The target was a transglutaminase-like domain-containing protein from Enterococcus avium.

Target sequence: KEIEIIKRVFLYVRDQIDHSWDIQADEVTKTSVEVLRSGHGICYAKANLLTGLLRNVGIPTGYCYQKLRLFDDEEKRYCIHALNAVYFEILEKWVRIDARGNKPGINAQFFLDREQLAFEPNTNLGEQDYNVIFTRPNRETMLVLDKSKDALRM

Starting nanobody binder, numbered sequentially along the chain: QVQLQESGGGSVQAGGSLRLSCVASGSINNLFRTDWYRQAPGKQRELVAGIFSNGATSYGDFVKGRFTISRDNAKNTVYLQMDSLKPEDTAVYYCAALIVGPGGVYPEYWGHGTQVTVSS

All structures, and the outcomes judged from their interfaces, were computed rather than measured.

## Round 1: F32Y and L98K

With F32Y and L98K, the binder was predicted to bind far less tightly than its parent, the starting design. F32 in CDR1 had rested against target I80, Y130 and N138, and L98 in CDR3 against target K67. The variant could not be placed reliably, so crowding by the new hydroxyl and repulsion between the lysines remained conjectures.

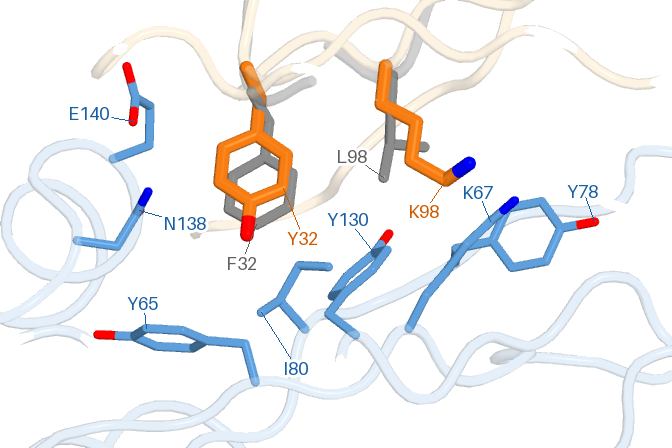
F32Y and L98K overlaid on the parent's pose near target K67, I80 and Y130, with old side chains gray, new ones orange and target residues blue. Dashes in these pictures mark polar contacts in a single prediction; a bond that most other predictions lack is treated as absent in the text.

## Round 2: S58Y and G103W

S58Y and G103W likely disfavored complex formation, according to the prediction. In CDR2, tyrosine turned a glancing contact with target V132 into packing. In CDR3, tryptophan reached target S32 and L36, where glycine had lacked a steady partner. These added contacts did not explain the decline.

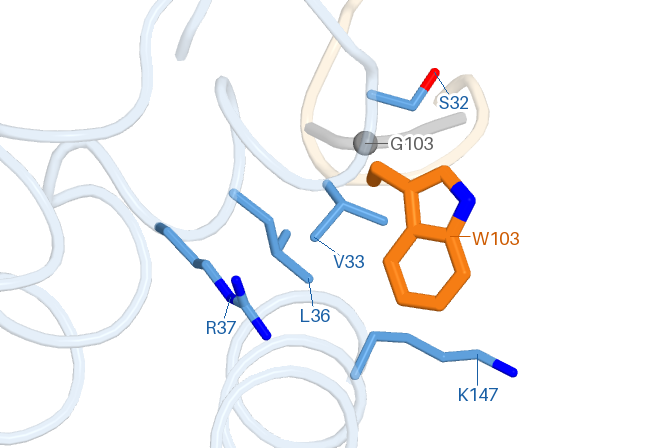
G103W near target S32 and L36.

## Round 3: S53H and N54W

S53H and N54W in CDR2 were expected to lower affinity. Tryptophan lay against target F134 and N138, and binder R33 and D35 gained hydrogen bonds to target Q128. However, histidine gave up serine's hydrogen bond to target E140, and framework Q44 lost its bond to target N124. The small hydroxyl may have suited the carboxylate better than a ring did.

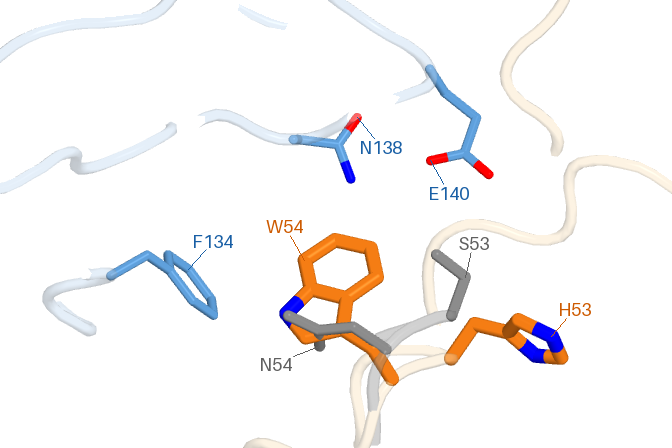
S53H and N54W beside target F134, N138 and E140.

## Round 4: T57V and L98W

Once T57V and L98W were in the sequence, predicted affinity was lower. CDR2 position 57 only grazed target V132 with either side chain. Tryptophan kept leucine's contact with target K67 and added Y78, C79 and I80, but binder Q44 again lost its hydrogen bond. Accommodating the larger ring may have disturbed the fit elsewhere.

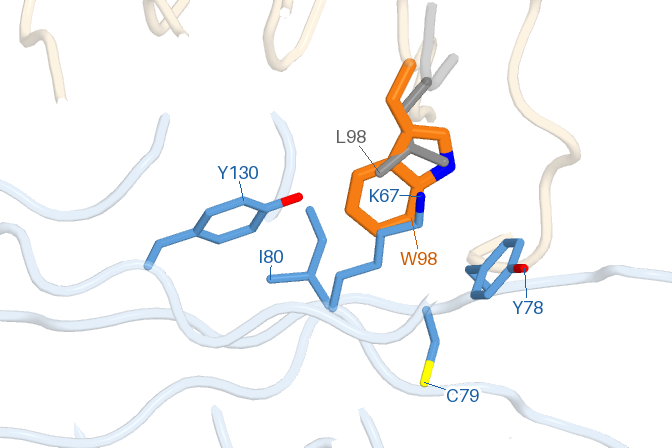
L98W among target K67, Y78, C79 and I80.

## Round 5: R33F and E108S

Next came R33F and E108S. Relative to the parent, computed affinity was greatly lowered. R33 in CDR1 had leaned on target Y130, while E108 in CDR3 had formed a salt bridge with target K67 and touched Y78. A short, neutral serine could not replace that charge pair, a plausible cause, although no dependable pose emerged to help distinguish the mutations.

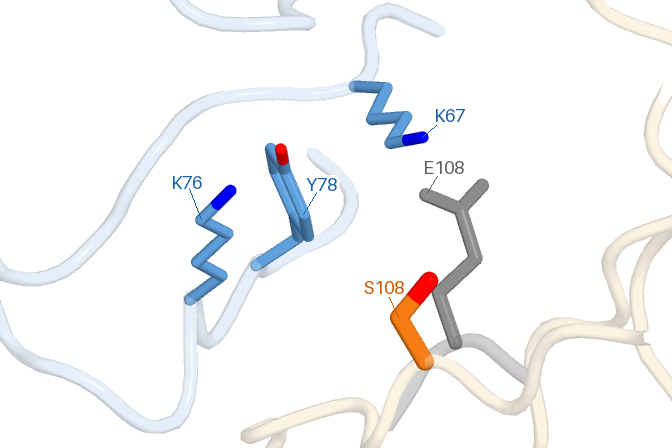
E108S near target K67 and Y78.

## Round 6: V100R and Y106E

The V100R and Y106E variant was predicted to lose much of its affinity. In the parent's CDR3, V100 had contacted target E140, while Y106 lay along target Y78, C79 and I80, sharing a backbone hydrogen bond with Y78. The variant's placement was uncertain, but charged side chains may have been poor substitutes where valine and an aromatic ring had packed.

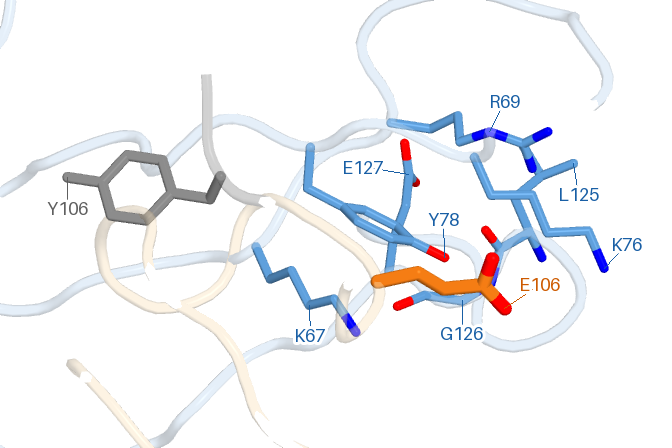
Y106E overlaid on the parent's pose, with target K67, R69 and Y78.

## Round 7: N54D and G104F

With N54D and G104F, the modelled binder appeared to bind more tightly. G104 in CDR3 had only skimmed the surface, whereas phenylalanine settled against target W21, I42, A151, R153 and M154. Aspartate also made firmer contact with target F134, though binder Y106 lost some packing. Covering the largely hydrophobic patch seemed the likeliest benefit, but neither mutation was tested alone. Both were carried forward in the new parent.

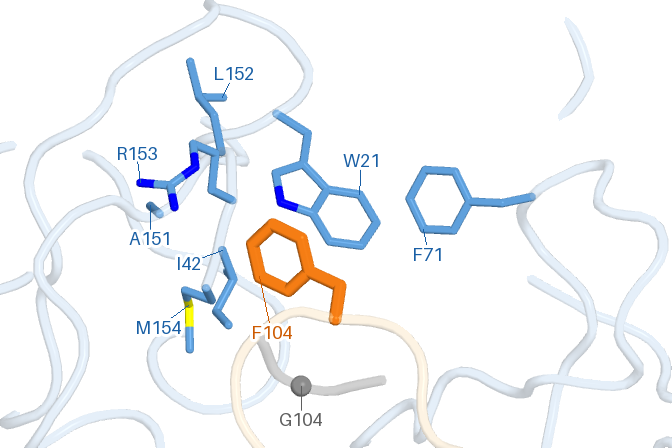
G104F among target W21, I42, A151, R153 and M154.

## Round 8: R33D and D54N

R33D and the reversion D54N were predicted to strongly disfavor complex formation. Asparagine still lay against target F134, but the short aspartate at position 33 nearly lost touch with target Y130. This suggested that arginine's long side chain had offered the ring a packing surface that a carboxylate could not.

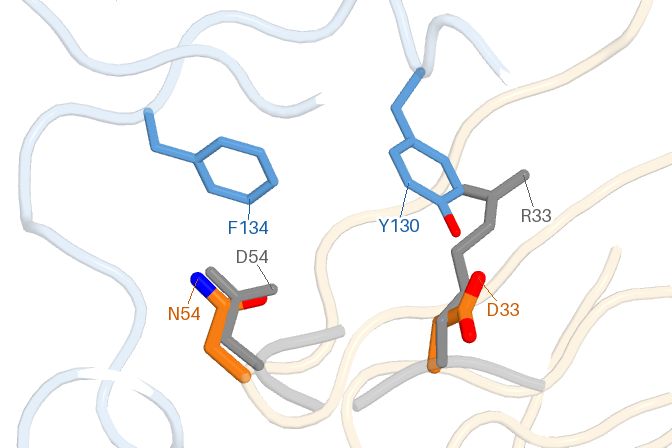
R33D and D54N with target Y130 and F134.

## Round 9: V100I and F104Y

V100I and F104Y were expected to leave affinity roughly intact. Isoleucine added target T141 to valine's contacts with E140 and V144, while tyrosine retained only target W21 from the hydrophobic patch. A gain may have offset a loss, or both may have mattered little. The parent was retained.

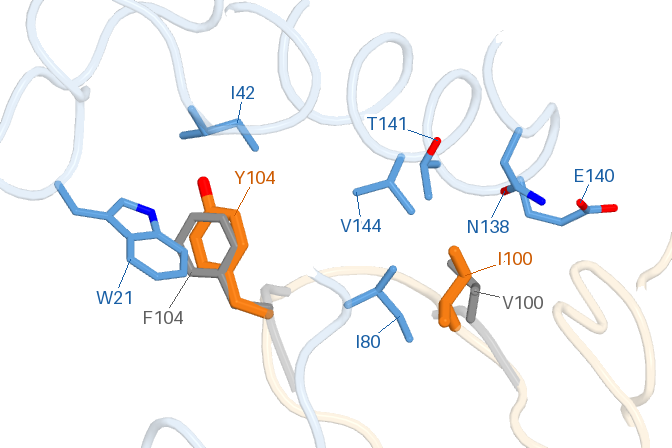
V100I and F104Y with target W21, E140, T141 and V144.

## Round 10: F104P and Y106W

Once F104P and Y106W were in place, computed affinity was essentially unchanged. Proline still touched target W21, R153 and M154. Tryptophan preserved the backbone bond to target Y78 and the contact with I80, and also reached V144. That extra nonpolar surface may have compensated for the smaller proline, but the variant did not displace the parent.

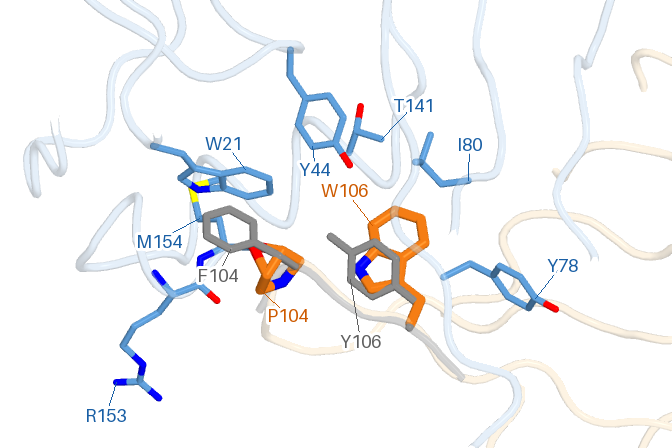
F104P and Y106W with target W21, Y78, I80 and M154.

## Round 11: F104W and E108R

This round paired F104W with E108R. Predicted affinity fell far below the parent's. The binder adopted a different pose, with tryptophan against target W94, R96 and I133 and arginine in a salt bridge with target E89. Reversing the charge opposite target K67 may have destabilized the original arrangement, although tryptophan's bulk could also have contributed.

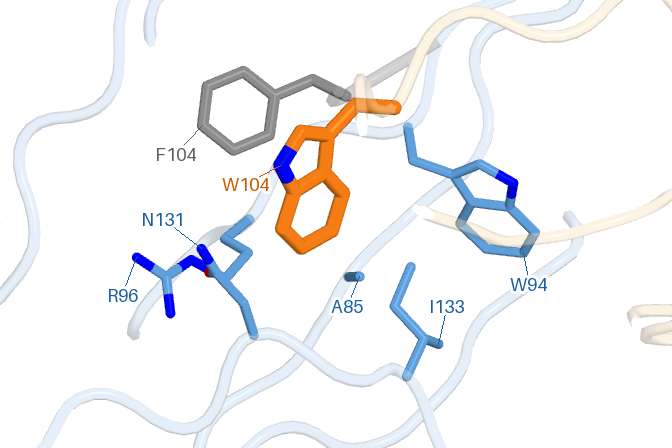
F104W near target W94, R96 and I133, with the parent overlaid on the new pose.

## Round 12: N29E and R33I

The N29E and R33I variant was predicted to gain affinity. Within CDR1, isoleucine maintained packing against target Y130, and D35 gained a hydrogen bond to that tyrosine as F32 lost contact with it. Glutamate only brushed target R139, where asparagine had had no steady partner. A compact hydrophobic neighbor may have suited the tyrosine, perhaps aided by weak attraction between glutamate and arginine. Both mutations passed into the new parent.

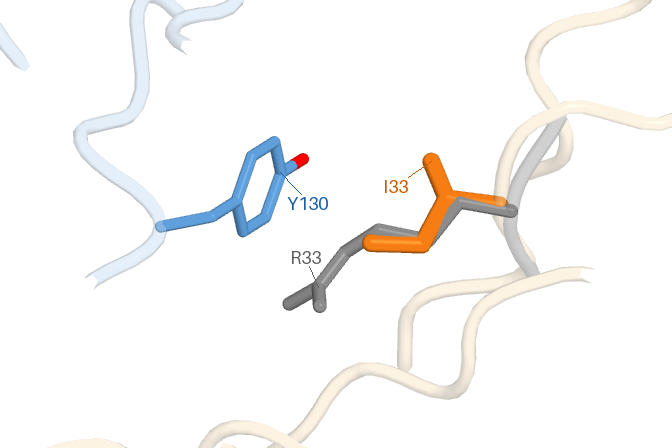
R33I beside target Y130.

## Round 13: N30Q and G101S

With N30Q and G101S, the binder appeared to bind less tightly in the prediction. Both positions stayed peripheral, 30 in CDR1 near target E140 and L143, and 101 in CDR3 near target V144. Elsewhere, binder D35 and Q44 lost their hydrogen bonds to the target. The cost may have been indirect, perhaps through losing a flexible glycine.

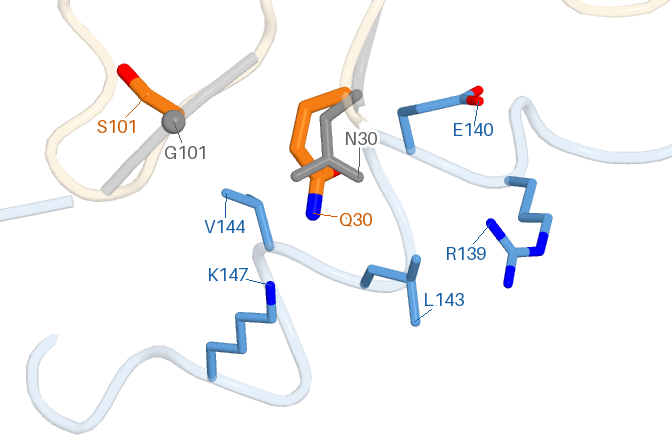
N30Q and G101S near target E140, L143 and V144.

## Round 14: S53K and V100M

As modelled, S53K and V100M likely disfavored complex formation by a wide margin. Lysine touched target E140 but formed no salt bridge to replace serine's hydrogen bond, and methionine lost valine's contact with target V144. As in round 3, the result suggested that a well-placed hydroxyl mattered, without isolating its contribution.

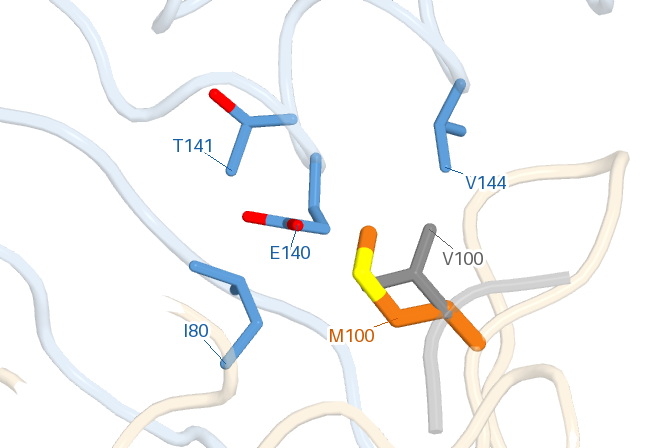
V100M near target E140 and V144.

## Round 15: I33D and E108D

I33D and E108D were expected to lower affinity sharply. Binder D108 kept the salt bridge to target K67, and D33 hydrogen-bonded to target Y130 while binder D35 ceased to. Binder F104 also lost target I42 and A151. Burying a carboxylate at position 33 may have been costly, consistent with round 8, or the shorter acid at 108 may have tugged on CDR3.

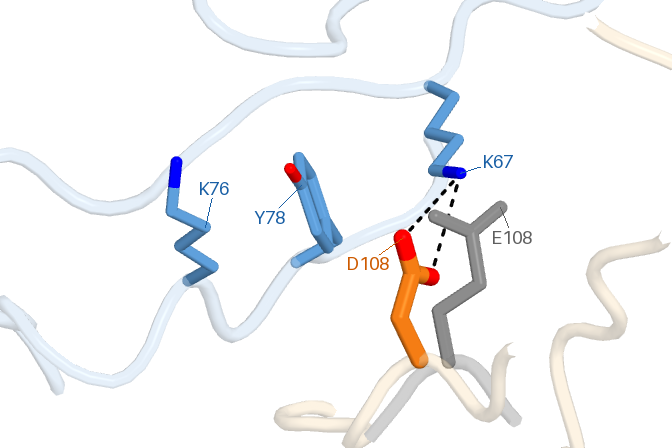
E108D beside target K67 and Y78.

## Round 16: V100L and P107E

Once V100L and P107E were in CDR3, predicted affinity was lower. Leucine kept target V144 but lost E140, and glutamate found no steady partner where proline had grazed target R77. Hydrogen bonds from binder D35 to target Y130 and from framework Y37 to target K67 also disappeared. Altered branching or the loss of proline's rigidity may have shifted the loop.

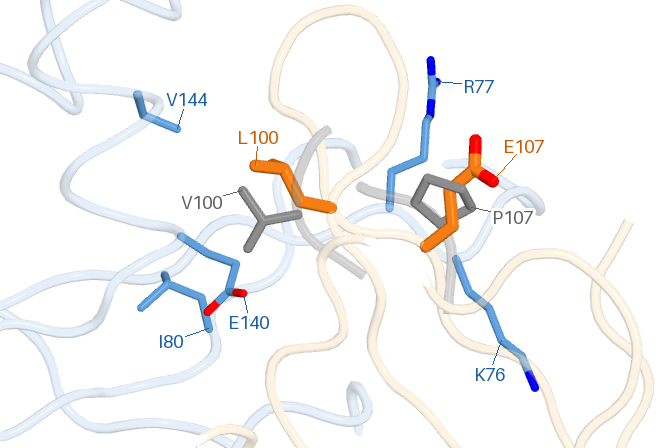
V100L and P107E with target R77, E140 and V144.

## What the predictions favored

The best design came from round 12 and carried N29E, R33I, N54D and G104F. Its interface was confidently modelled, and its predicted binding was far better than that of the starting design.

Final sequence: QVQLQESGGGSVQAGGSLRLSCVASGSIENLFITDWYRQAPGKQRELVAGIFSDGATSYGDFVKGRFTISRDNAKNTVYLQMDSLKPEDTAVYYCAALIVGPGFVYPEYWGHGTQVTVSS

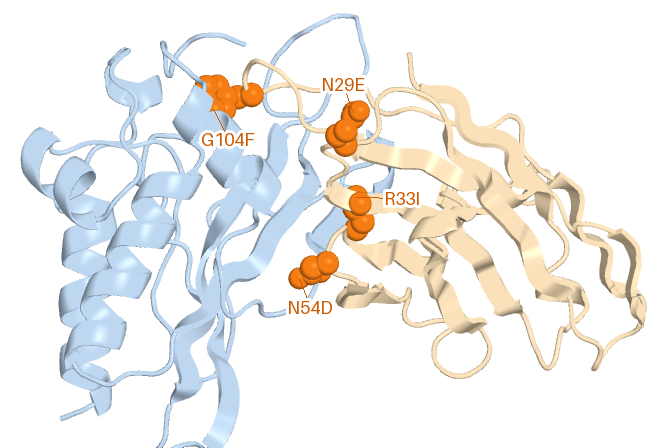
The final complex, with the target pale blue, the binder pale orange and side chains changed from the start as orange spheres.

In CDR3, the predictions favored a hydrophobic side chain at 104, where phenylalanine finally contacted target W21, I42, Y44, V144, L145 and A151. Tyrosine and proline were tolerated there alongside second mutations. The preferred loop also had leucine at 98, a β-branched residue at 100, an aromatic at 106 with its backbone bonded to target Y78, and glutamate at 108 opposite target K67.

Elsewhere, they favored binder F32 against target I80, I33 and F52 around target Y130, and a small hydrogen-bond donor at 53 for target E140, supported by hydrogen bonds from binder D35, Y37 and Q44.

Since mutations came in pairs, the features to avoid remained inferences: aspartate at 33, charge at 98, 100 or 106, bulk at 53, and replacement of glutamate at 108. Larger side chains that merely added contacts did not reliably improve predicted binding.